User: How can a small helical protein grip a surface where charged and polar groups, which water solvates well, sit beside only a little exposed hydrocarbon? My target is a ricin-type beta-trefoil lectin domain protein from Nonomuraea montanisoli, and my binder has 72 residues.

Target sequence: MTLGTDPVAASALRSVATQLCLDVPEGRRDDVGQLWVYSCNGTSAQQWTRTSTGQITVYDGLKCLGATESGTADGTAVGIHDCDGGDHQRWAFRSDGTIRGVASGLCLDVDVPSSRVQLWSCHDGDNQKWQAI

Starting binder: MEEEVRRELRRFYEQLRQAGGDRRAFRRIAIRLILFLFRSGYASPSVREAWREAYYGGRKDLMMELIERLLA

Modelled complex:
């Protein structure tokens, strides 16, 4: 890991609550409006890269993690989209283990019953905590 | 419902009771509960929705009521 100005090596992002990894369903490489957590499997669909500008990219920078339709409300789906440089595709990794959307101020959140990844108001729950592995 | 499942549900209920107002404890227990309900086959759509309401609302009382319904 560099001092945060260069892209780091790809890593999986594992949910603390579920011990599952942020995953692009079926390994799709097009726009996908709703991601989930899935058994950590080391595939390219689970290899995320943090850029120096706050993007989280997949498939060697092909797509960016972002709020679907640029939503900022609780329950907004999180997907992969063409990288556009917008704040809905910028993320802050916080020392408390949360990953927060710059545009929304909300936390990357696993809805545990459905495994879906969404934005939600930040709270202390482990379903909003992530580990780079 | 199998006796082992009932015993585990009573254990979750006791843990929630003992958590008092500790929100972090509540959230940890609630997550373990829903994962257990999936593994045991008792996470029906209505149970999942009730769990979501209690969890995101921070409602320990509703989470305990959910367990009571399952044990009834």
């Amino acid at each position: 890991m560099t001092l945060g100005t260069d892209p780091v090596a790809a890593s999986a992002l594992r949910s603390v609550a579920t011990q599952l990894c942020l995953d692009v369903p079926e390994g799709r490489r097009d726009d996908v409006g709703q991601l989930w957590v899935y058994s950590c499997n080391g595939t390219s669909a689970q290899q995320w890269t943090r850029t120096s500008t706050g993007q989280i990219t997949v498939y060697d920078g092909l797509k960016c993690l972002g709020a679907t339709e640029s939503g900022t409300a609780d329950g907004t789906a999180v997907g992969i989209h063409d990288c556009d440089g917008g704040d809905h595709q910028r993320w802050a990794f916080r020392s408390d283990g949360t990953i927060r959307g710059v545009a929304s101020g909300l936390c990357l959140d696993v809805d545990v019953p459905s495994s879906r990844v969404q934005l939600w108001s930040c709270h202390d729950g482990d379903n909003q905590k992530w580990q780079a592995i | 419902m199998e006796e082992e499942v009932r015993r585990e549900l009573r254990r979750f209920y006791e843990q929630l009771r003992q958590a008092g107002g500790d929100r972090r404890a509540f959230r940890r227990i609630a997550i373990r509960l829903i994962l257990f309900l999936f593994r045991s086959g008792y996470a029906s759509p209505s149970v999942r929705e009730a769990w979501r309401e209690a969890y995101y609302g921070g409602r320990k009382d509703l989470m305990m009521e959910l367990i009571e319904r399952l044990l009834a």

Advisor: It has to cover the nonpolar parts while giving partners to the polar groups it buries. The target presents Val112 and Pro113 on a short helix, Asp109, Asp111, Arg116, Gln118 and Trp120 on strands, and Ala17 and the stretch from His123 to Asn127 on loops. The binder faces them with its second and third helices. All structures and outcomes discussed here are computed predictions, plausible but unconfirmed by measurement.

User: Would R27Y be expected to strengthen the binder's grip?

Advisor: No, the predicted grip weakens. Arg27, on the binder's second helix, lies against the target's His123 and Gly125, while tyrosine reaches only His123. Neighboring contacts shift too, and a new salt bridge from binder Arg28 to target Asp124 is not enough to compensate. A flexible arginine may follow this loop better than a rigid ring.

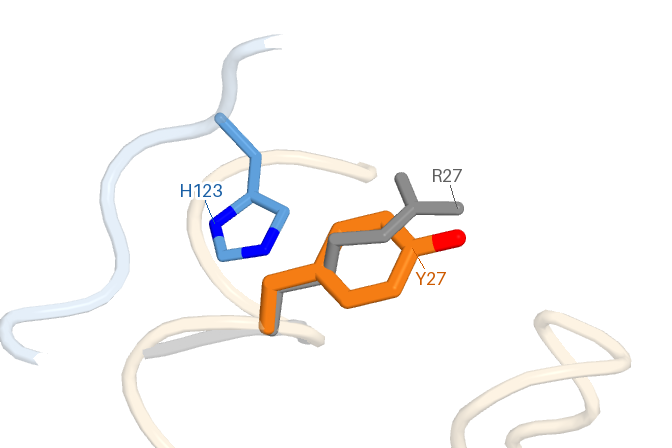
R27Y beside target His123, with the old binder laid onto the new pose, the old side chain gray, the new one orange and the target blue. Dashes in these pictures mark polar contacts in a single prediction; the text goes by what most predictions agree on, which may be fewer bonds.

User: Does W51F+K60Q disrupt the modelled association?

Advisor: Yes, it is predicted to be badly disrupted. Trp51, on the binder's third helix, rests on target Pro113, while Lys60, on the fourth, has no lasting contact. The variant cannot be placed reliably on the target. Shrinking the ring may remove useful nonpolar coverage, but the two replacements cannot be judged separately.

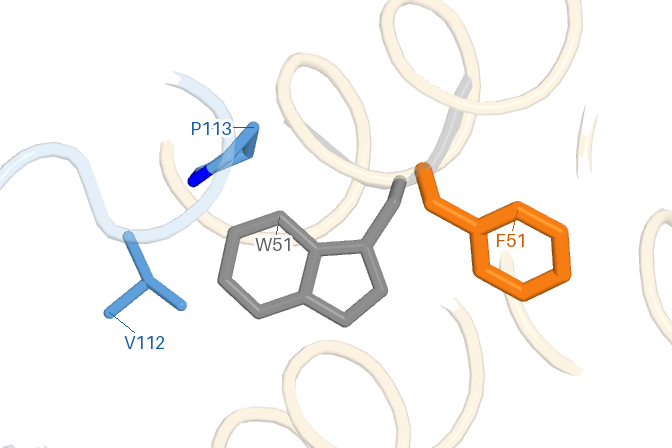
W51F with target Val112 and Pro113.

User: Does R48I+R52K+Y55M+Y56K strengthen or weaken the predicted complex?

Advisor: It greatly weakens the predicted complex, leaving no trustworthy arrangement. On the binder's third helix, Arg48 originally touches target Pro113, and Arg52 forms a salt bridge with target Asp111. Binder Tyr55 hydrogen-bonds to target Asn127, and Tyr56 to target Asp109 and Gln118. Changing all four probably dismantles much of that polar network.

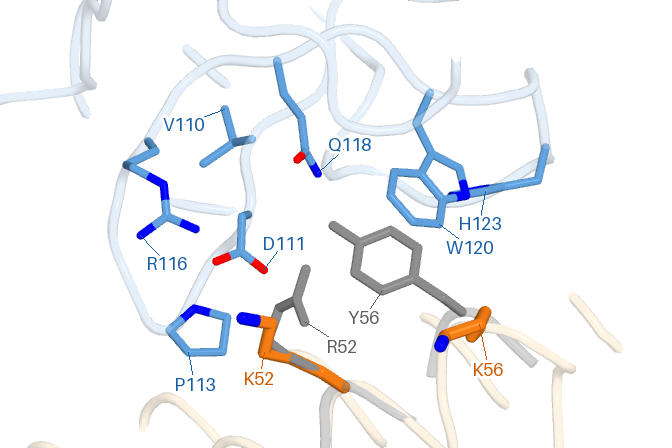
Y56K and R52K laid onto the earlier pose, with target Asp111, Pro113, Arg116, Gln118 and Trp120.

User: Does I31Y improve computed binding?

Advisor: No, computed binding is far worse. Ile31, on the binder's second helix, nestles against the target's Ala17 and Asp126. With tyrosine the binder's placement becomes uncertain, perhaps because the ring is too large for that space.

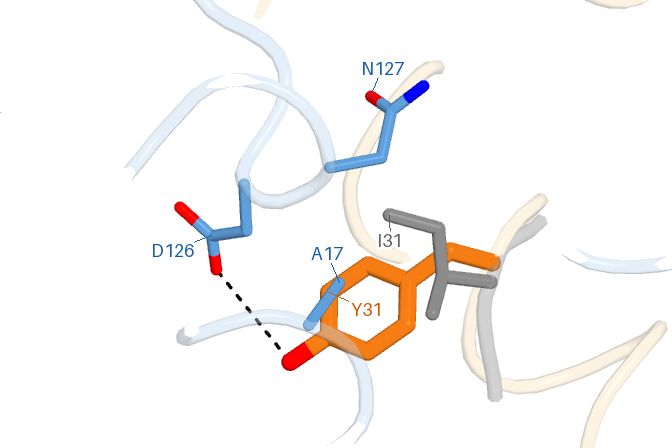
I31Y with target Ala17, Asp126 and Asn127.

User: If F38S were adopted, would it be worth keeping?

Advisor: Yes, predicted binding improves greatly, and this variant becomes the working design. Phe38, on the binder's second helix, leans on target Pro113, whereas serine makes no persistent contact. Losing a contact does not itself explain the gain. Possibly the bulky ring hinders the helix from settling against the target.

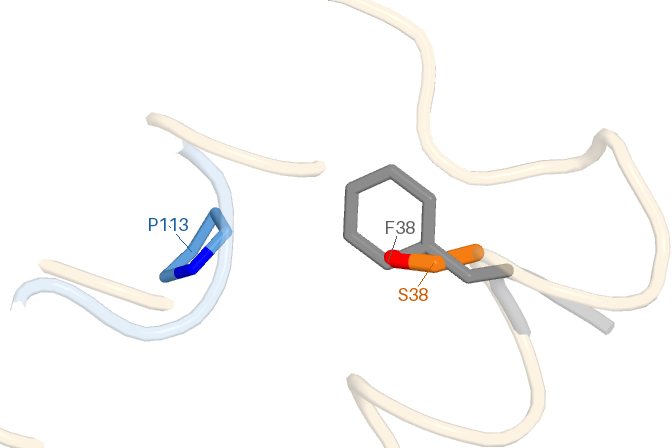
F38S with target Pro113.

User: Would adding R27I+R48Y+W51Y+Y55S tighten the modelled grip?

Advisor: No, the modelled grip is much weaker, and no dependable bound structure emerges. The replaced binder residues cover two areas of the target: Arg27 and Tyr55 meet the His123 loop, while Arg48 and Trp51 meet Pro113. Serine is probably too short to reproduce tyrosine's hydrogen bond to target Asn127, though any of the four could contribute.

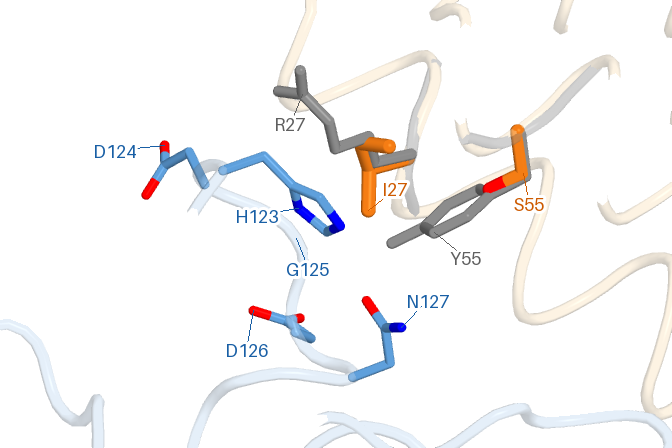
R27I and Y55S laid onto the earlier pose, with the target loop from His123 to Asn127.

User: Is R24Y+R28F+Y55F+Y56M expected to disrupt association?

Advisor: Yes, severe disruption is expected, with the bound geometry unresolved. Binder Arg24 and Arg28, on the second helix, only graze target Asp124 and Asp126. Binder Tyr55 and Tyr56 hydrogen-bond to target Asn127, with Tyr56 also reaching Asp109 and Gln118. Losing both hydroxyls is a plausible cause, as is losing positive charge near an acidic loop.

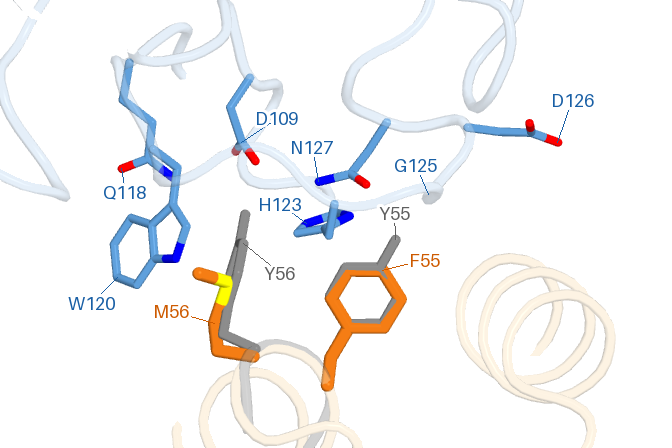
Y56M and Y55F laid onto the earlier pose, with target Asp109, Gln118, Trp120, His123 and Asn127.

User: Does I31L make the computed complex stronger or weaker?

Advisor: Neither, as computed binding stays about level. Leucine keeps the contacts that binder Ile31 now makes with target Asp126 and Asn127, but misses Ala17. A differently branched aliphatic chain of the same size seems tolerated. The working design retains isoleucine.

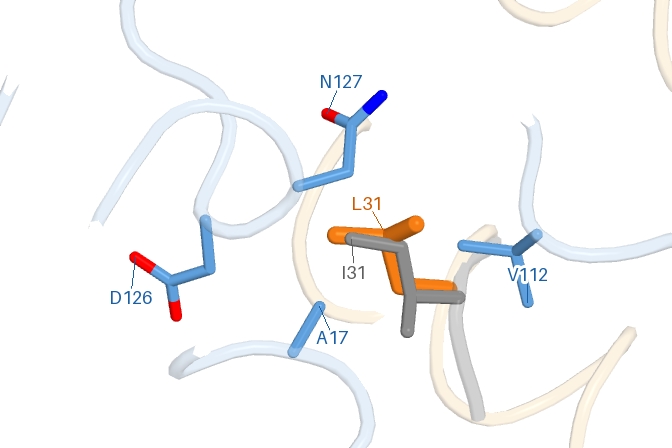
I31L with target Ala17, Val112, Asp126 and Asn127.

User: Does R28Y+I31F improve predicted binding?

Advisor: No, predicted binding falls sharply, and the new contacts cannot be assigned with confidence. Binder Arg28 only brushes target Asp126, whereas Ile31 fits against Ala17, Asp126 and Asn127. Together with I31Y and I31L, this suggests that position 31 has little room for an aromatic ring, although R28Y may share the blame.

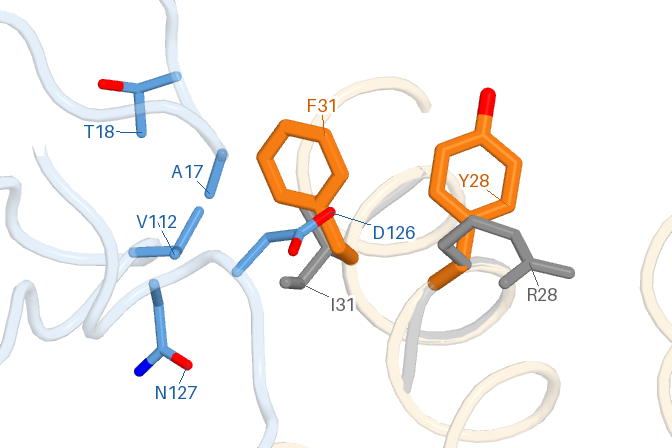
I31F and R28Y laid onto the earlier pose, with target Ala17, Thr18, Val112, Asp126 and Asn127.

User: Would R27E be worth keeping?

Advisor: No, modelled binding declines. Glutamate still touches target Gly125 and adds a hydrogen bond to its backbone, but gives up arginine's contact with target His123. It also brings negative charge toward the target's Asp124 and Asp126, which may outweigh the new bond.

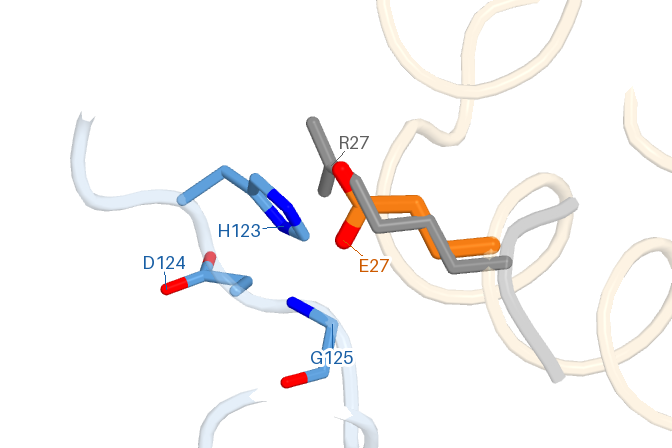
R27E with target His123, Asp124 and Gly125.

User: With F38S in place, would R27Y strengthen the predicted grip?

Advisor: No, here the predicted grip weakens greatly. Tyrosine touches target His123 and Gly125, as arginine does, and also Asp124, but binder Tyr56 loses its hydrogen bond to target Asn127. The ring may gain its contact by nudging the binder away from a better polar fit.

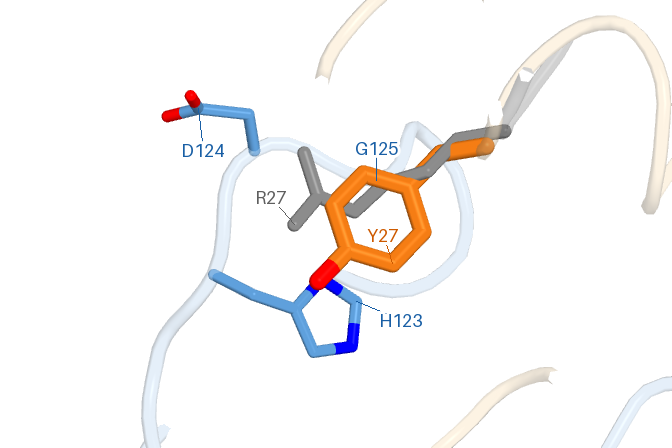
R27Y with target His123, Asp124 and Gly125.

User: Does P45E+R48K disrupt the computed association?

Advisor: No, computed association is promoted, and both replacements join F38S in the working design. On the binder's third helix, position 45 has no stable target contact before or after, and Lys48 meets target Pro113 as arginine does. The only new feature puts binder Arg52 near the like-charged target Arg116, so the contacts do not explain the gain. Replacing proline might help the helix, but neither change is tested alone.

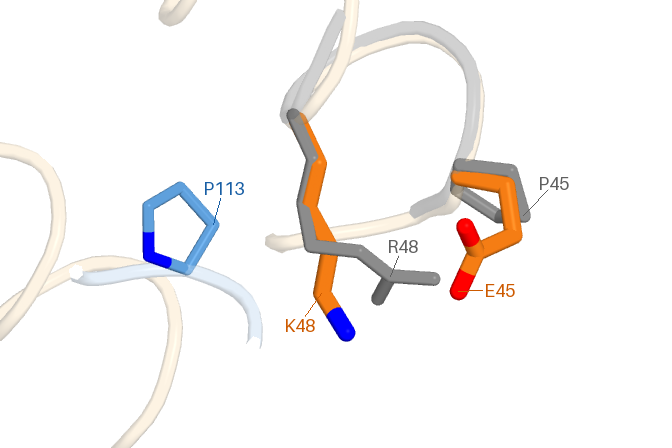
R48K and P45E with target Pro113.

User: Does K48I+Y55N strengthen or weaken the modelled complex?

Advisor: The modelled complex is far weaker. Binder Ile48 still meets target Pro113, but Asn55 loses tyrosine's packing against target His123 and Asn127, along with the hydrogen bond to the latter. Nearby contacts also rearrange. The shorter reach at position 55 is the likelier cause, though K48I could matter too.

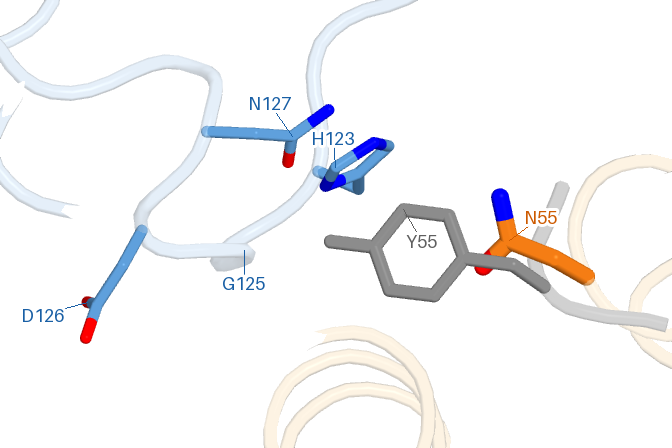
Y55N with target His123, Gly125, Asp126 and Asn127.

User: Is R24H+R27T+K48W+W51M expected to improve binding?

Advisor: No, binding is expected to be much worse, with no credible placement on the target. The variant removes binder Arg24 from beside the like-charged target Lys129, but also replaces Arg27 at the target's His123 loop, and Lys48 and Trp51 at its Pro113. Disturbed packing may overwhelm any relief of repulsion.

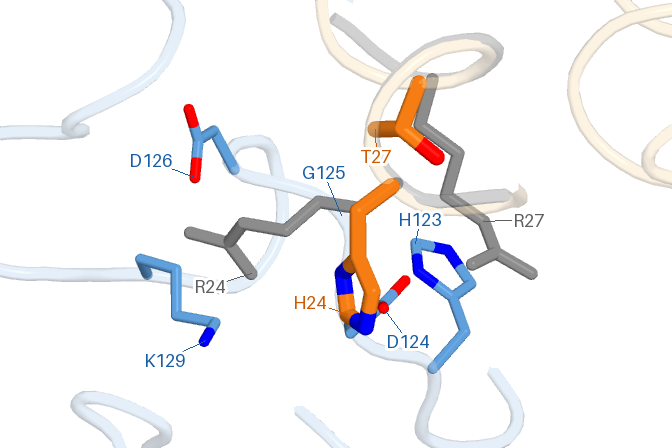
R27T and R24H laid onto the earlier pose, with target His123, Asp124, Gly125, Asp126 and Lys129.

User: If Y56W were adopted, would it deserve to stay?

Advisor: No, predicted binding drops steeply. In the working design, binder Tyr56 hydrogen-bonds to the target's Asp109, Gln118, Asn127 and Val110 backbone, while lying against Asp109 and Trp120. Tryptophan keeps only the Trp120 contact. This single replacement suggests that an aromatic surface is insufficient without a well-placed hydroxyl, which can both donate and accept hydrogen bonds.

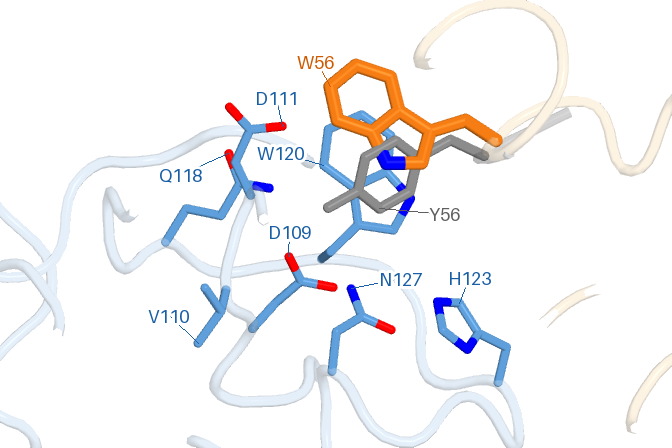
Y56W with target Asp109, Val110, Gln118, Trp120 and Asn127.

User: Would Q18A+I34M+F36V+S38L strengthen the computed grip?

Advisor: Yes, the computed grip strengthens, and all four enter the working design. On the binder's second helix, Met34 keeps isoleucine's contacts with target Val112 and Pro113, and Leu38 reaches both where serine does not. Binder Trp51 also gains contact with Val112. Binder positions 18, on the first helix, and 36, on the second, stay off the interface. Leucine may cover this nonpolar patch without phenylalanine's rigid bulk, but the credit belongs to the group.

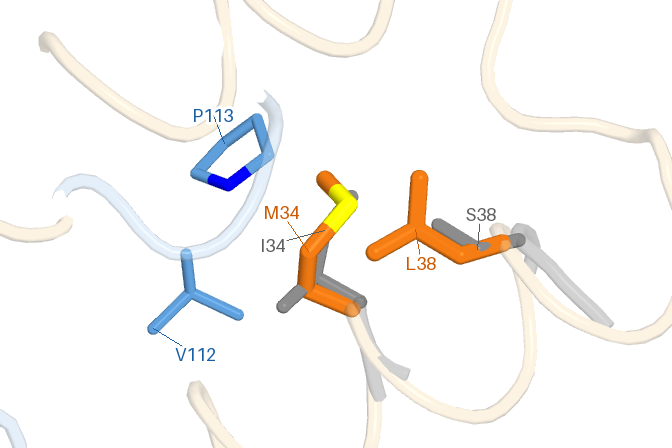
I34M and S38L with target Val112 and Pro113.

User: Does R52M disrupt the predicted association?

Advisor: Yes, predicted association suffers heavily. Methionine preserves binder Arg52's contact with target Pro113 but loses the packing and salt bridge with Asp111. Binder Ile31 also slips off target Ala17 and Asp126, and a new hydrogen bond from binder Lys48 to the Pro113 backbone does not compensate. The charge pair appears worth the cost of sitting near target Arg116.

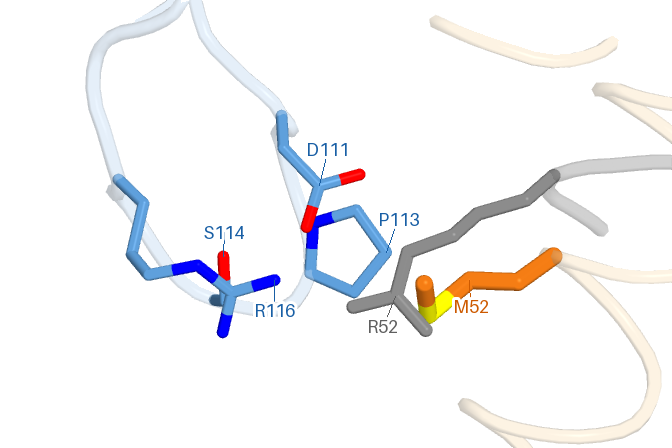
R52M with target Asp111, Pro113, Ser114 and Arg116.

User: Does R27F+Y55K leave the modelled complex stronger or weaker?

Advisor: Much weaker, by prediction. Binder Phe27 keeps touching target His123 and reaches Trp120, but loses arginine's Gly125 contact and its hydrogen bond to the His123 backbone. Binder Lys55 also lies against Trp120, abandoning target His123 and Asn127. The pair seems to loosen the hold on that loop, though their shares cannot be separated.

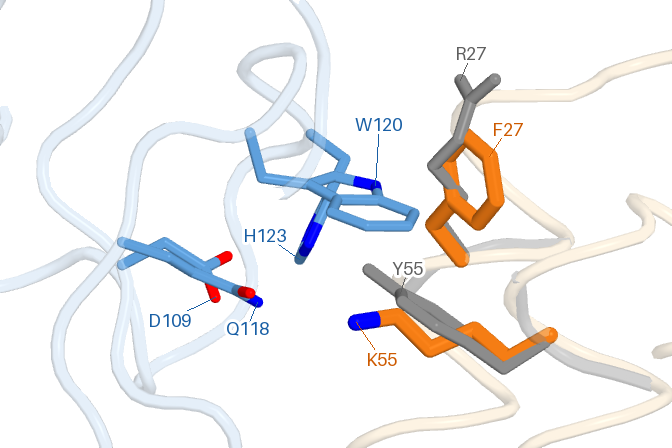
R27F and Y55K with target Asp109, Gln118, Trp120 and His123, the old binder laid onto the new pose.

User: Which design comes out best overall?

Advisor: The one carrying Q18A+I34M+F36V+F38L+P45E+R48K relative to the start. It is predicted to bind far better than the starting binder, and its interface is modelled with confidence.

Final binder: MEEEVRRELRRFYEQLRAAGGDRRAFRRIAIRLMLVLLRSGYASESVKEAWREAYYGGRKDLMMELIERLLA

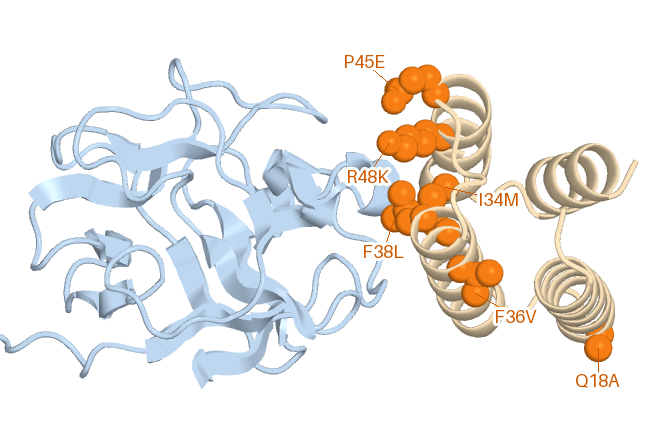
The whole final complex, with the target pale blue, the binder pale orange and side chains that differ from the start as orange spheres.

User: What does this target want from a binder?

Advisor: The predictions favor precise polar contacts beside a well-covered nonpolar patch. On the binder's third helix, they favor Tyr56 bonding to target Asp109, Gln118 and Asn127, and Arg52 pairing with target Asp111. Binder Tyr55 appears valuable against target His123 and Asn127, although it is only ever changed alongside other residues. On the second helix, Arg27 suits the target's His123 loop, and position 31 takes isoleucine or leucine.

Around target Val112 and Pro113, the favored cover comes from binder Met34, Leu35, Leu38, Trp51 and Lys48, with less evidence for each individually. The predictions argue against aromatic rings at binder positions 27 and 31, phenylalanine at 38, glutamate at 27, and trading the charge of Arg52 or the hydroxyl of Tyr56 for nonpolar bulk.